# Fitting a minibinder to a bacterial DNA alkylation repair protein

The site on this bacterial DNA alkylation repair protein poses a problem of mixed chemistry. Its helices and loops display aromatic and aliphatic side chains alongside charged and polar groups. A binder has to cover the oily surface without depriving the polar groups of partners, and here that job falls to a 77-residue minibinder.

Target sequence: MQLEEVMQQLEKYGTEQNRKTFKNHGAKEPLFGVSFANLKLLKKKIKKNHDLANSLWETKNMDAMTLATMILDPKKLTSEQLNRWVQQVDYY

Starting binder: MSEAERRRAFFRIELFGIKFALFEYEPYAKGERGRELRRLLRRAERLMNSEDESDPPPFEEIDRIFERIEEIVRELQ

The predicted pose of the binder on its target:
Amino acid sequence: MQLEEVMQQLEKYGTEQNRKTFKNHGAKEPLFGVSFANLKLLKKKIKKNHDLANSLWETKNMDAMTLATMILDPKKLTSEQLNRWVQQVDYY
Amino acid sequence: MSEAERRRAFFRIELFGIKFALFEYEPYAKGERGRELRRLLRRAERLMNSEDESDPPPFEEIDRIFERIEEIVRELQ
Repeated sequence: MQLEEVMQQLEKYGTEQNRKTFKNHGAKEPLFGVSFANLKLLKKKIKKNHDLANSLWETKNMDAMTLATMILDPKKLTSEQLNRWVQQVDYY
Repeated sequence: MSEAERRRAFFRIELFGIKFALFEYEPYAKGERGRELRRLLRRAERLMNSEDESDPPPFEEIDRIFERIEEIVRELQ
């Protein structure tokens, strides 16, 4: 799956109930409000794809960033990338 | 970066990935089952917000917490 297709799927899975709940707990726009169950379905389809994980993370969409953490390849994750991603998650 | 620092950084990134999933269950936290669910949510929140570099990272505990939360939510729905 390519980035555009994944983003369309995330938008379809999103719900207003989850958007409200996530925002009440500190999530920020952009986000679709995708349930963890639906993120796991996408994880099963995509498996591991580090390039796609990087692309998803750079969208800054909360659901895309969550999916990125589920599909990244730990063997390709550099210390520099780890430091950068950790600094970004501290924002939330 | 040391191996310990790398493991902790990776753990924080993984917990970010599940942080908001834990709160999607909060609307169901009522009654006796709700007290257990709230305790589990509070425990998971502590793990996500910890700056303590204790070893080992509690991946197995997070998995167990998710499994129990999902079980409770099924019973409440």

All structures here are computed, so every effect on binding is a prediction rather than a measurement. Each trial edits the working design, meaning the best binder so far, and is ranked against it.

## The middle of helix 1 and the adjoining loop

Trial 1 makes F16->N and F20->L in the binder's first helix. F16 lies against target W57, M62, M65, V89 and Y92, while F20 meets target F22, G26, A27 and M62. The variant ranks worse. N16 keeps only target V89 and Y92, and L20 touches target F22 and Y92. Neither reaches the target's M62, so the smaller side chains probably leave hydrophobic surface poorly covered.

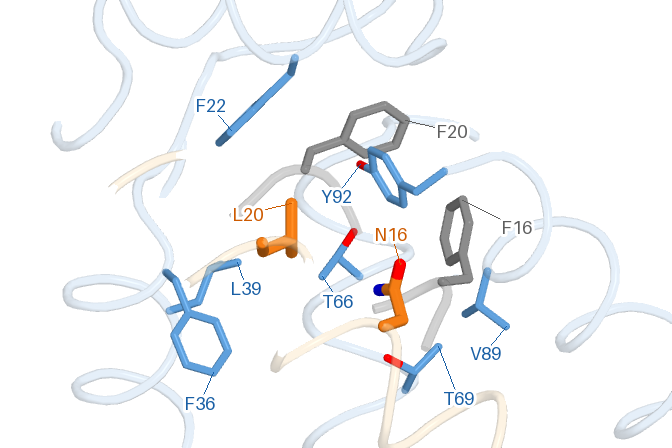
Binder edits F16->N and F20->L near target F22, V89 and Y92, with old side chains gray, new ones orange and target residues blue. The close-ups each come from a single predicted structure, whose polar contacts are dashed; the description keeps to bonds found in a majority of the models.

Trial 2 combines A9->Q with E24->K. In helix 1, A9 touches target L82; in the following loop, E24 rests on target S35 and hydrogen-bonds to the backbone of target F36. The pair is predicted to be severely damaging, and no reliable complex emerges. Lysine cannot accept a hydrogen bond as glutamate can, and glutamine adds polar bulk beside a leucine. Either could be responsible.

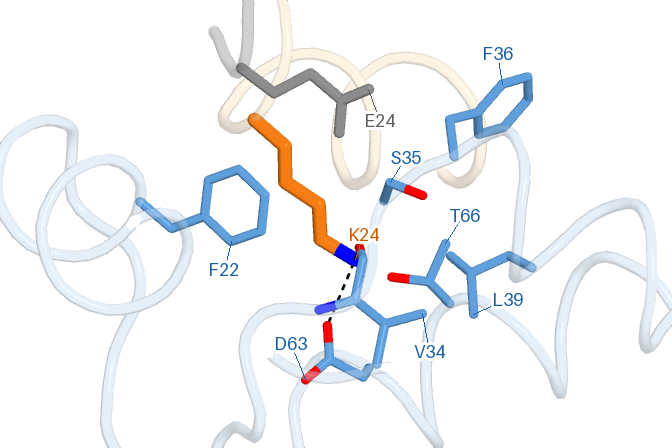
Binder edit E24->K near target S35 and F36.

Trial 3 pairs I13->T with F20->L. I13, in helix 1, sits among target T69, L82, W85 and V86, and F20 covers the patch around target F22 and M62. This variant ranks far worse, with no dependable binding arrangement. Threonine keeps isoleucine's branching but is shorter and more polar, plausibly a poor match for those mostly oily neighbors. The leucine may contribute too.

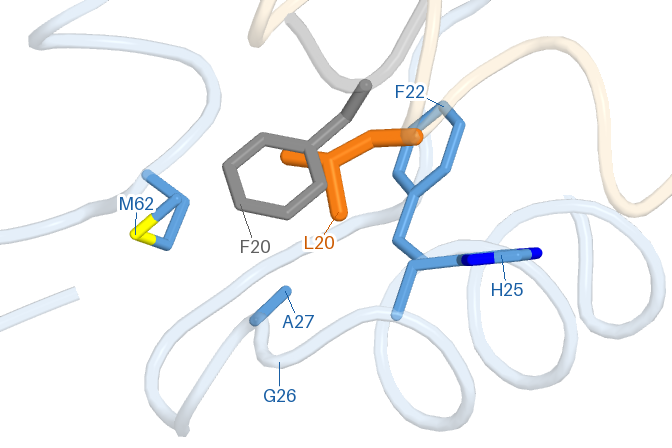
Binder edit F20->L, overlaid on the working design's pose near target F22, A27 and M62.

## The flanks of the interface

Trial 4 brings R6->F and F23->Q. Early in helix 1, R6 hydrogen-bonds to the backbone of target L77 and leans on target L82, while the loop residue F23 contacts target H25. The edits are predicted to be damaging. F6 touches target L77 and L82 but cannot form the hydrogen bond. Q23 meets target F22 and H25, and binder E24 gains a hydrogen bond to target N18. These additions apparently fail to offset the loss of a polar anchor, an aromatic ring, or both.

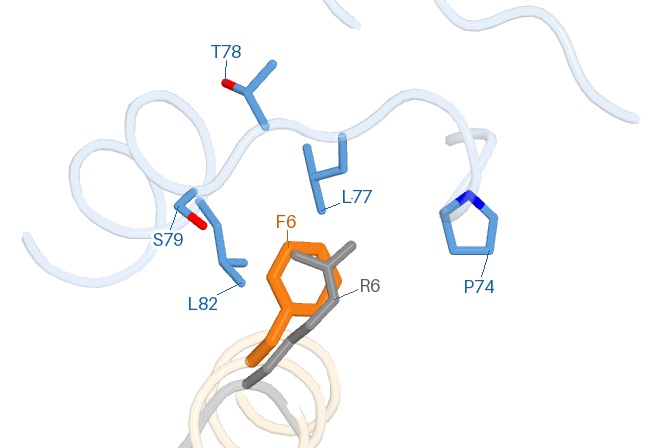
Binder edit R6->F near target L77, S79 and L82.

Trial 5 introduces I18->E and E24->P. Both original residues engage target F36: I18 by nonpolar contact from helix 1, and E24 through its backbone hydrogen bond. The result ranks far worse, and the binder's placement becomes uncertain. A charge beside an aromatic ring may be costly to shield from water, while proline removes the carboxylate and constrains the loop.

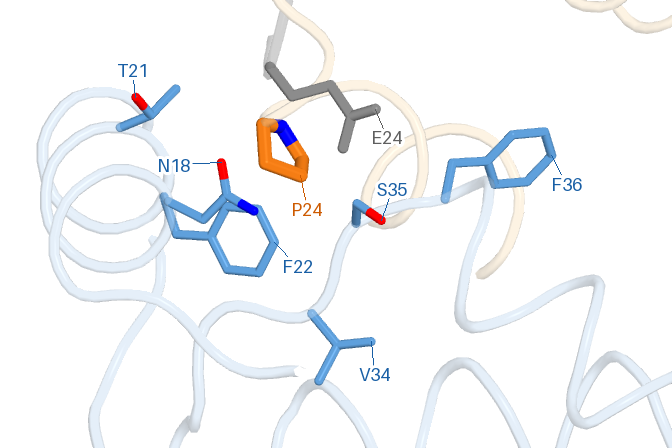
Binder edit E24->P near target S35 and F36.

Trial 6 makes R6->Q and F23->L, replacing the arginine that contacts target L77 and L82 and the ring beside target H25. The pair is predicted to be tolerated: it ranks about level and is not carried forward. Q6 still touches target L82 and now hydrogen-bonds to target S79. L23 meets target F22 and H25, and binder P27 and Y28 also pick up contacts with that histidine. Unlike trial 4, this pairing keeps position 6 polar and position 23 hydrophobic, which may explain the difference.

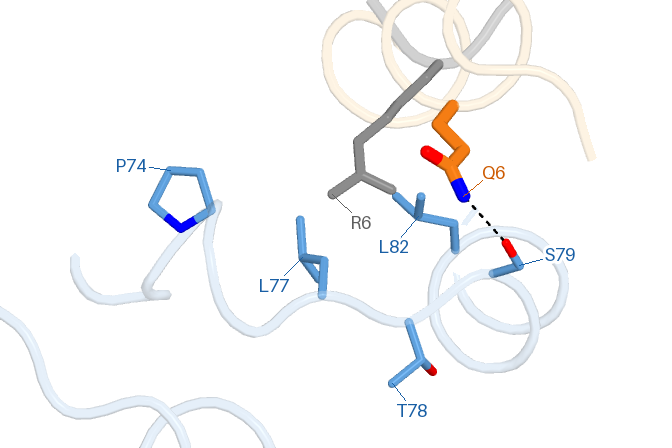
Binder edit R6->Q near target L77, S79 and L82.

Trial 7 joins G17->A to E24->K. G17, in helix 1, only grazes target T66 and T69, whereas E24 holds the backbone of target F36. Heavy damage is predicted, and the model settles on no trustworthy pose. The lysine shared with trial 2 is a suspect, but even alanine's methyl group could crowd a closely approaching helix.

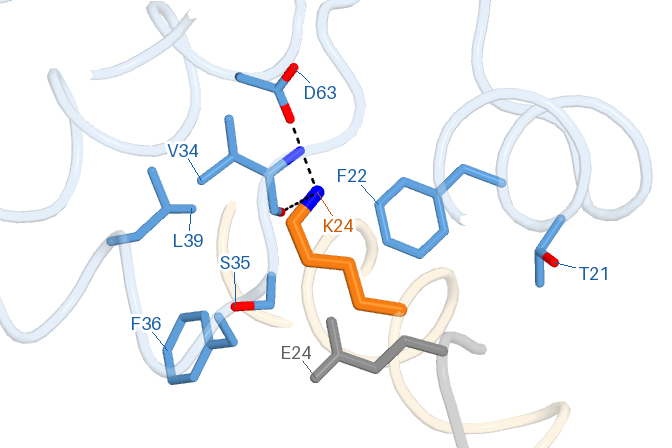
Binder edit E24->K near target F22, S35 and F36.

Trial 8 applies M1->S and E70->Y. The terminal M1 touches target S79, and E70, in helix 3, forms a salt bridge with target K40. The variant ranks worse. Neither replacement holds a lasting contact, and binder F20 loses touch with target G26. Giving up the charge pair or the terminal packing could account for the decline.

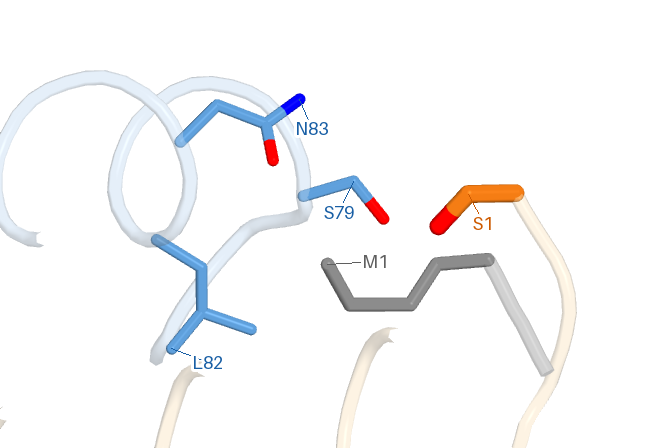
Binder edit M1->S near target S79, L82 and N83.

## Along helix 1 and into the loop

Trial 9 makes R12->K and E26->A. R12 forms a salt bridge from helix 1 to target D90, and the loop residue E26 hydrogen-bonds to target H25. The pair is predicted to be advantageous, and both edits enter the working design. Yet K12 only brushes target V86 and V89, and A26 has no persistent partner. The contacts do not explain this gain, although exposed polar interactions are often worth little because water competes for them.

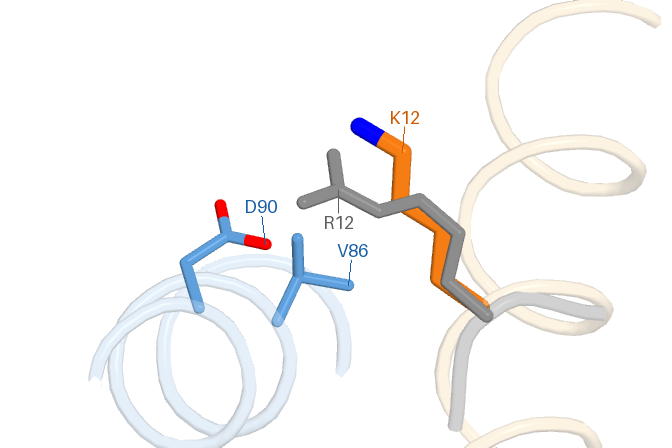
Binder edit R12->K near target V86 and D90.

Trial 10 combines A9->M with I13->N. A9 touches target L82, and I13 occupies the neighboring patch around target W85. The variant ranks far worse, without a credible docked structure. As in trial 3, position 13 has turned polar, which suggests that it needs a hydrocarbon side chain. Methionine might also be too long for position 9.

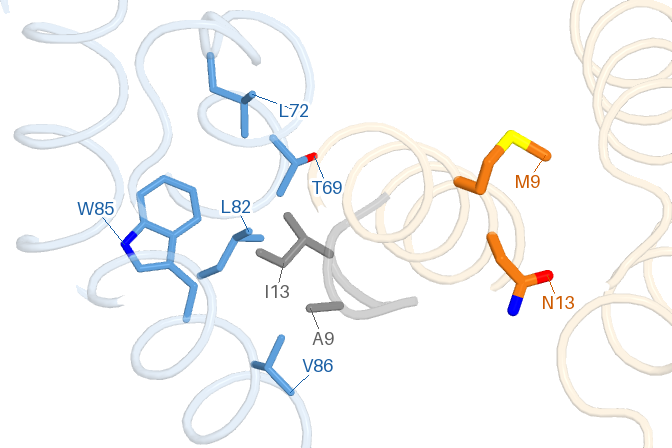
Binder edits A9->M and I13->N, overlaid on the working design's pose near target L82, W85 and V86.

Trial 11 introduces G17->V and F23->R. G17 lightly contacts target F36, T66 and T69, and F23 lies against target H25. The prediction is strongly damaging. V17 presses on target T69 and R23 stays with target H25, but binder F16 loses target M65 and binder F20 loses target A27. Valine may act as a wedge that lifts the neighboring rings, though the arginine's share is unknown.

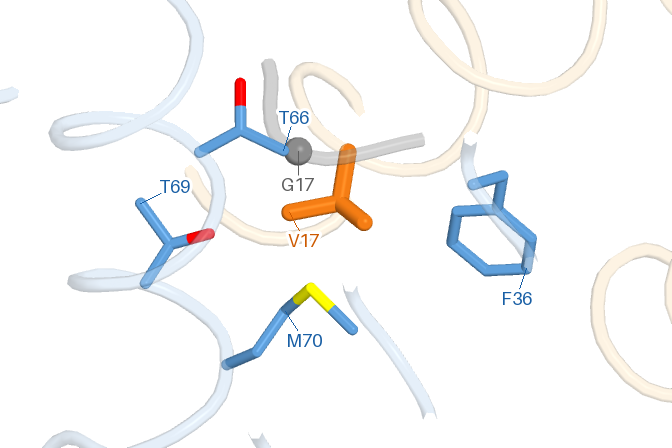
Binder edit G17->V near target F36, T66 and T69.

Trial 12 makes F20->G and E24->A. In the working design, F20 covers target F22, A27 and M62, and E24 bonds to the backbone of target F36. The pair ranks far worse. G20 scarcely reaches target T66, while A24 touches target S35 and F36 without the hydrogen bond. Binder F23 moves onto target F22 and A27, apparently without making up for the missing ring. Glycine may also weaken the helix.

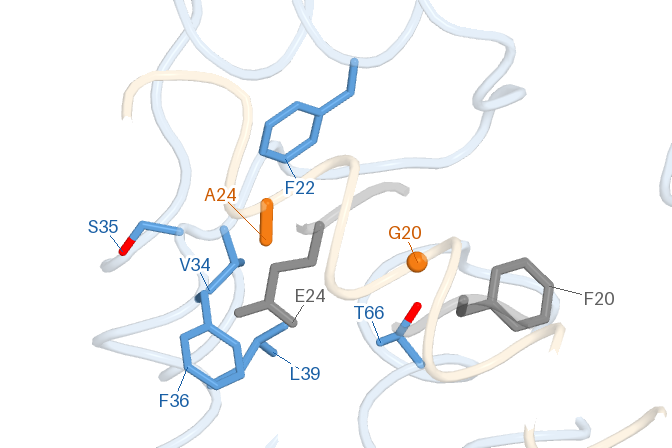
Binder edits F20->G and E24->A near target F22, S35 and F36, with the earlier binder overlaid on the new pose.

Trial 13 pairs A21->W with F23->H. A21, late in helix 1, touches target F36, and F23 touches target H25. These edits are predicted to be very damaging. W21 keeps its partner, H23 adds a hydrogen bond to target H25, and binder V73 reaches target F36. However, binder I13 loses target L82. Tryptophan's bulk may unseat the helix, a reminder that local gains can come with distant losses.

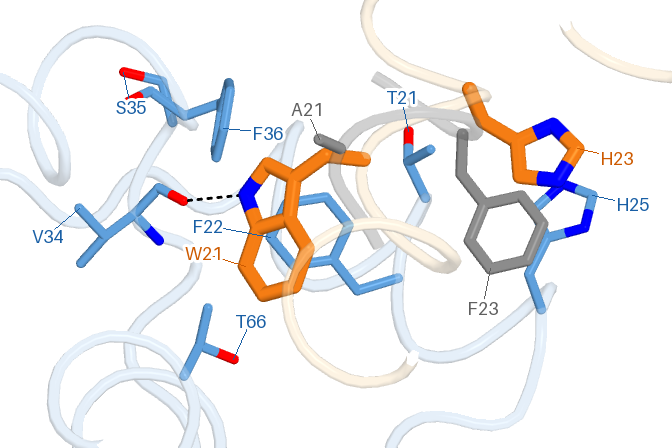
Binder edits A21->W and F23->H near target H25, S35 and F36.

Trial 14 brings F10->M and A21->S, both in helix 1. F10 spans target L72, P74 and L77, and A21 meets target F36. The variant ranks worse. S21 keeps its contact, while M10 touches target L77 and L82 but leaves L72 and P74. Binder R6 also loses its contacts with target S79 and L82. A flexible methionine probably covers this patch less well than a flat ring, and serine's hydroxyl may suit the target's F36 poorly.

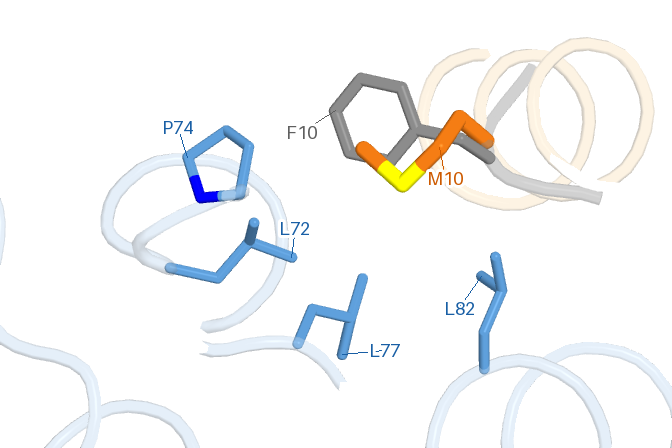
Binder edit F10->M near target L72, P74, L77 and L82.

## Helix 2 and the contact face of helix 1

Trial 15 makes R33->K and M48->L in helix 2, where neither residue has a sustained contact with the target. The variant ranks better and becomes the working design. The new side chains also stay clear of the target, but contacts change elsewhere. Binder K12 forms a salt bridge with target D90, binder A9 reaches target V86, and binder L22 meets target F36. Meanwhile binder F10 loses target L72, and binder I13 loses target T69 and V86. Any benefit is presumably indirect, perhaps through the way the helices settle together.

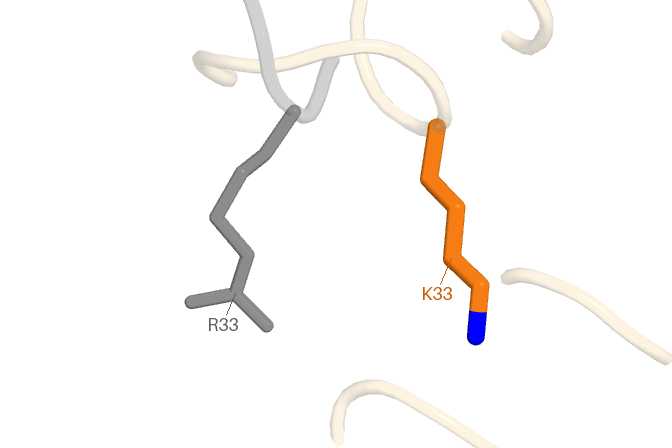
Binder edit R33->K, with the earlier binder overlaid on the new pose and no target residue close enough to draw.

Trial 16 combines K12->I with F20->D. K12 touches target V86 and pairs with target D90, while F20 now lies against target A27, M62 and Y92. Severe damage is predicted. I12 keeps target V86 but cannot form the salt bridge, and D20 trades the ring's packing for a hydrogen bond to target T66. That bond is probably poor compensation for placing a charge on a largely nonpolar patch.

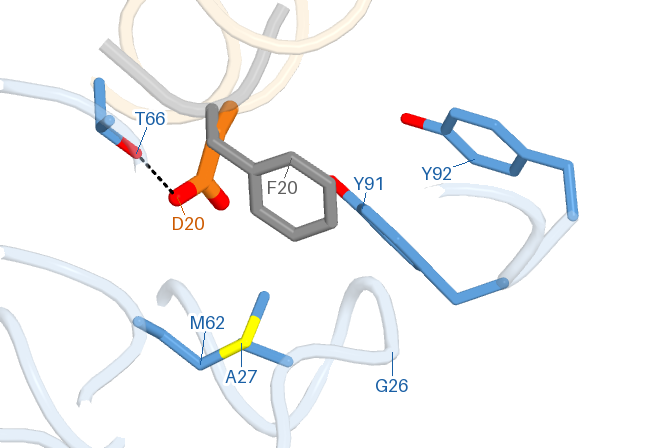
Binder edit F20->D near target A27, M62, T66 and Y92.

Trial 17 introduces K12->W and Y28->H. K12 contacts target V86 and D90; the loop residue Y28 rests on target T21 and H25 and hydrogen-bonds to the latter. The pair ranks far worse, and no convincing complex is modeled. Tryptophan replaces a positive charge with bulk, and the shorter histidine may not reach tyrosine's partners. Their effects cannot be separated.

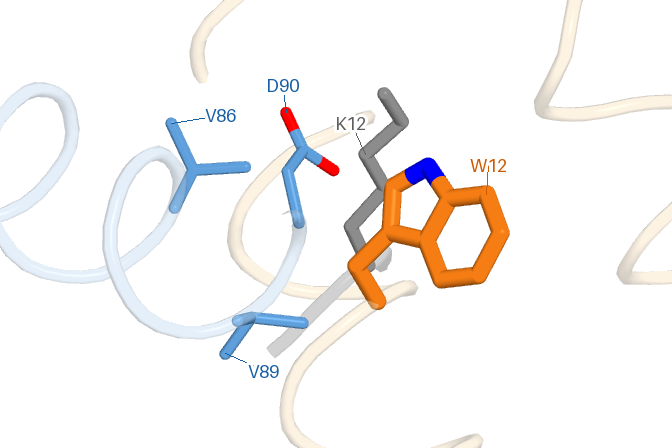
Binder edit K12->W, overlaid on the working design's pose near target V86, V89 and D90.

Trial 18 makes A9->S and G17->F. A9 touches target L82 and V86, and G17 skims target T66 and T69. The edits are predicted to be highly damaging. S9 keeps only target L82, and the binder shifts as F17 contacts target W57, M62, M65, T66 and V89, much of the patch used by binder F16. Binder R6 loses its hydrogen bonds to target L77 and S79. The new ring seems to find room only by displacing the helix.

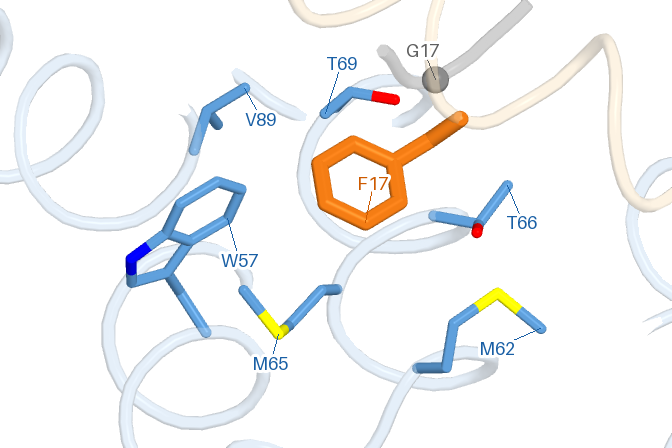
Binder edit G17->F near target W57, M62, M65, T66 and V89.

## The whole interface

The best design comes from trial 15 and carries R12->K, E26->A, R33->K and M48->L. It ranks far better than the starting binder, and its interface is predicted with confidence.

Final binder: MSEAERRRAFFKIELFGIKFALFEYAPYAKGEKGRELRRLLRRAERLLNSEDESDPPPFEEIDRIFERIEEIVRELQ

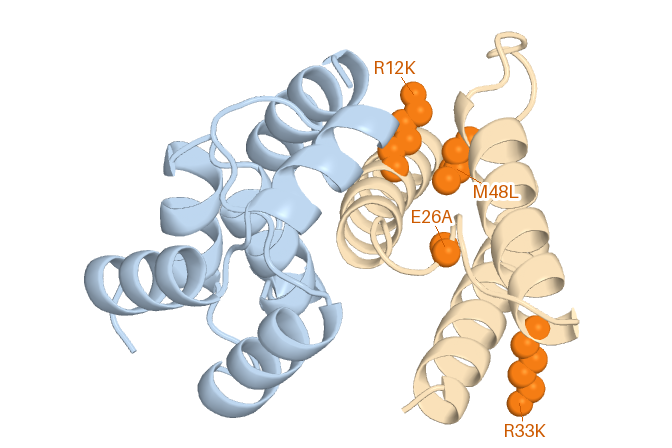
The final complex, with the target pale blue, the binder pale orange and side chains that differ from the start shown as orange spheres.

Because every trial changes two residues, the preferences at individual positions remain inferences. The predictions favor a hydrophobic face on binder helix 1: F10 against target P74 and L77, I13 against target L82 and W85, F16 on the patch of target W57, M62, M65, V89 and Y92, and F20 over target A27, M62 and Y92. Among these large side chains they favor small ones, with glycine at binder position 17 and alanine at 9 and 21.

Around that face, the predictions favor a hydrogen-bond donor at binder position 6, lysine at 12 near target D90, and glutamate at 24 by the backbone of target F36. Near target H25, they favor a hydrophobic residue at binder position 23 and, more tentatively, tyrosine at 28. The changes they disfavor are shrinking the hydrophobic anchors or making them polar, adding bulk at binder positions 17 and 21, and removing the carboxylate at 24.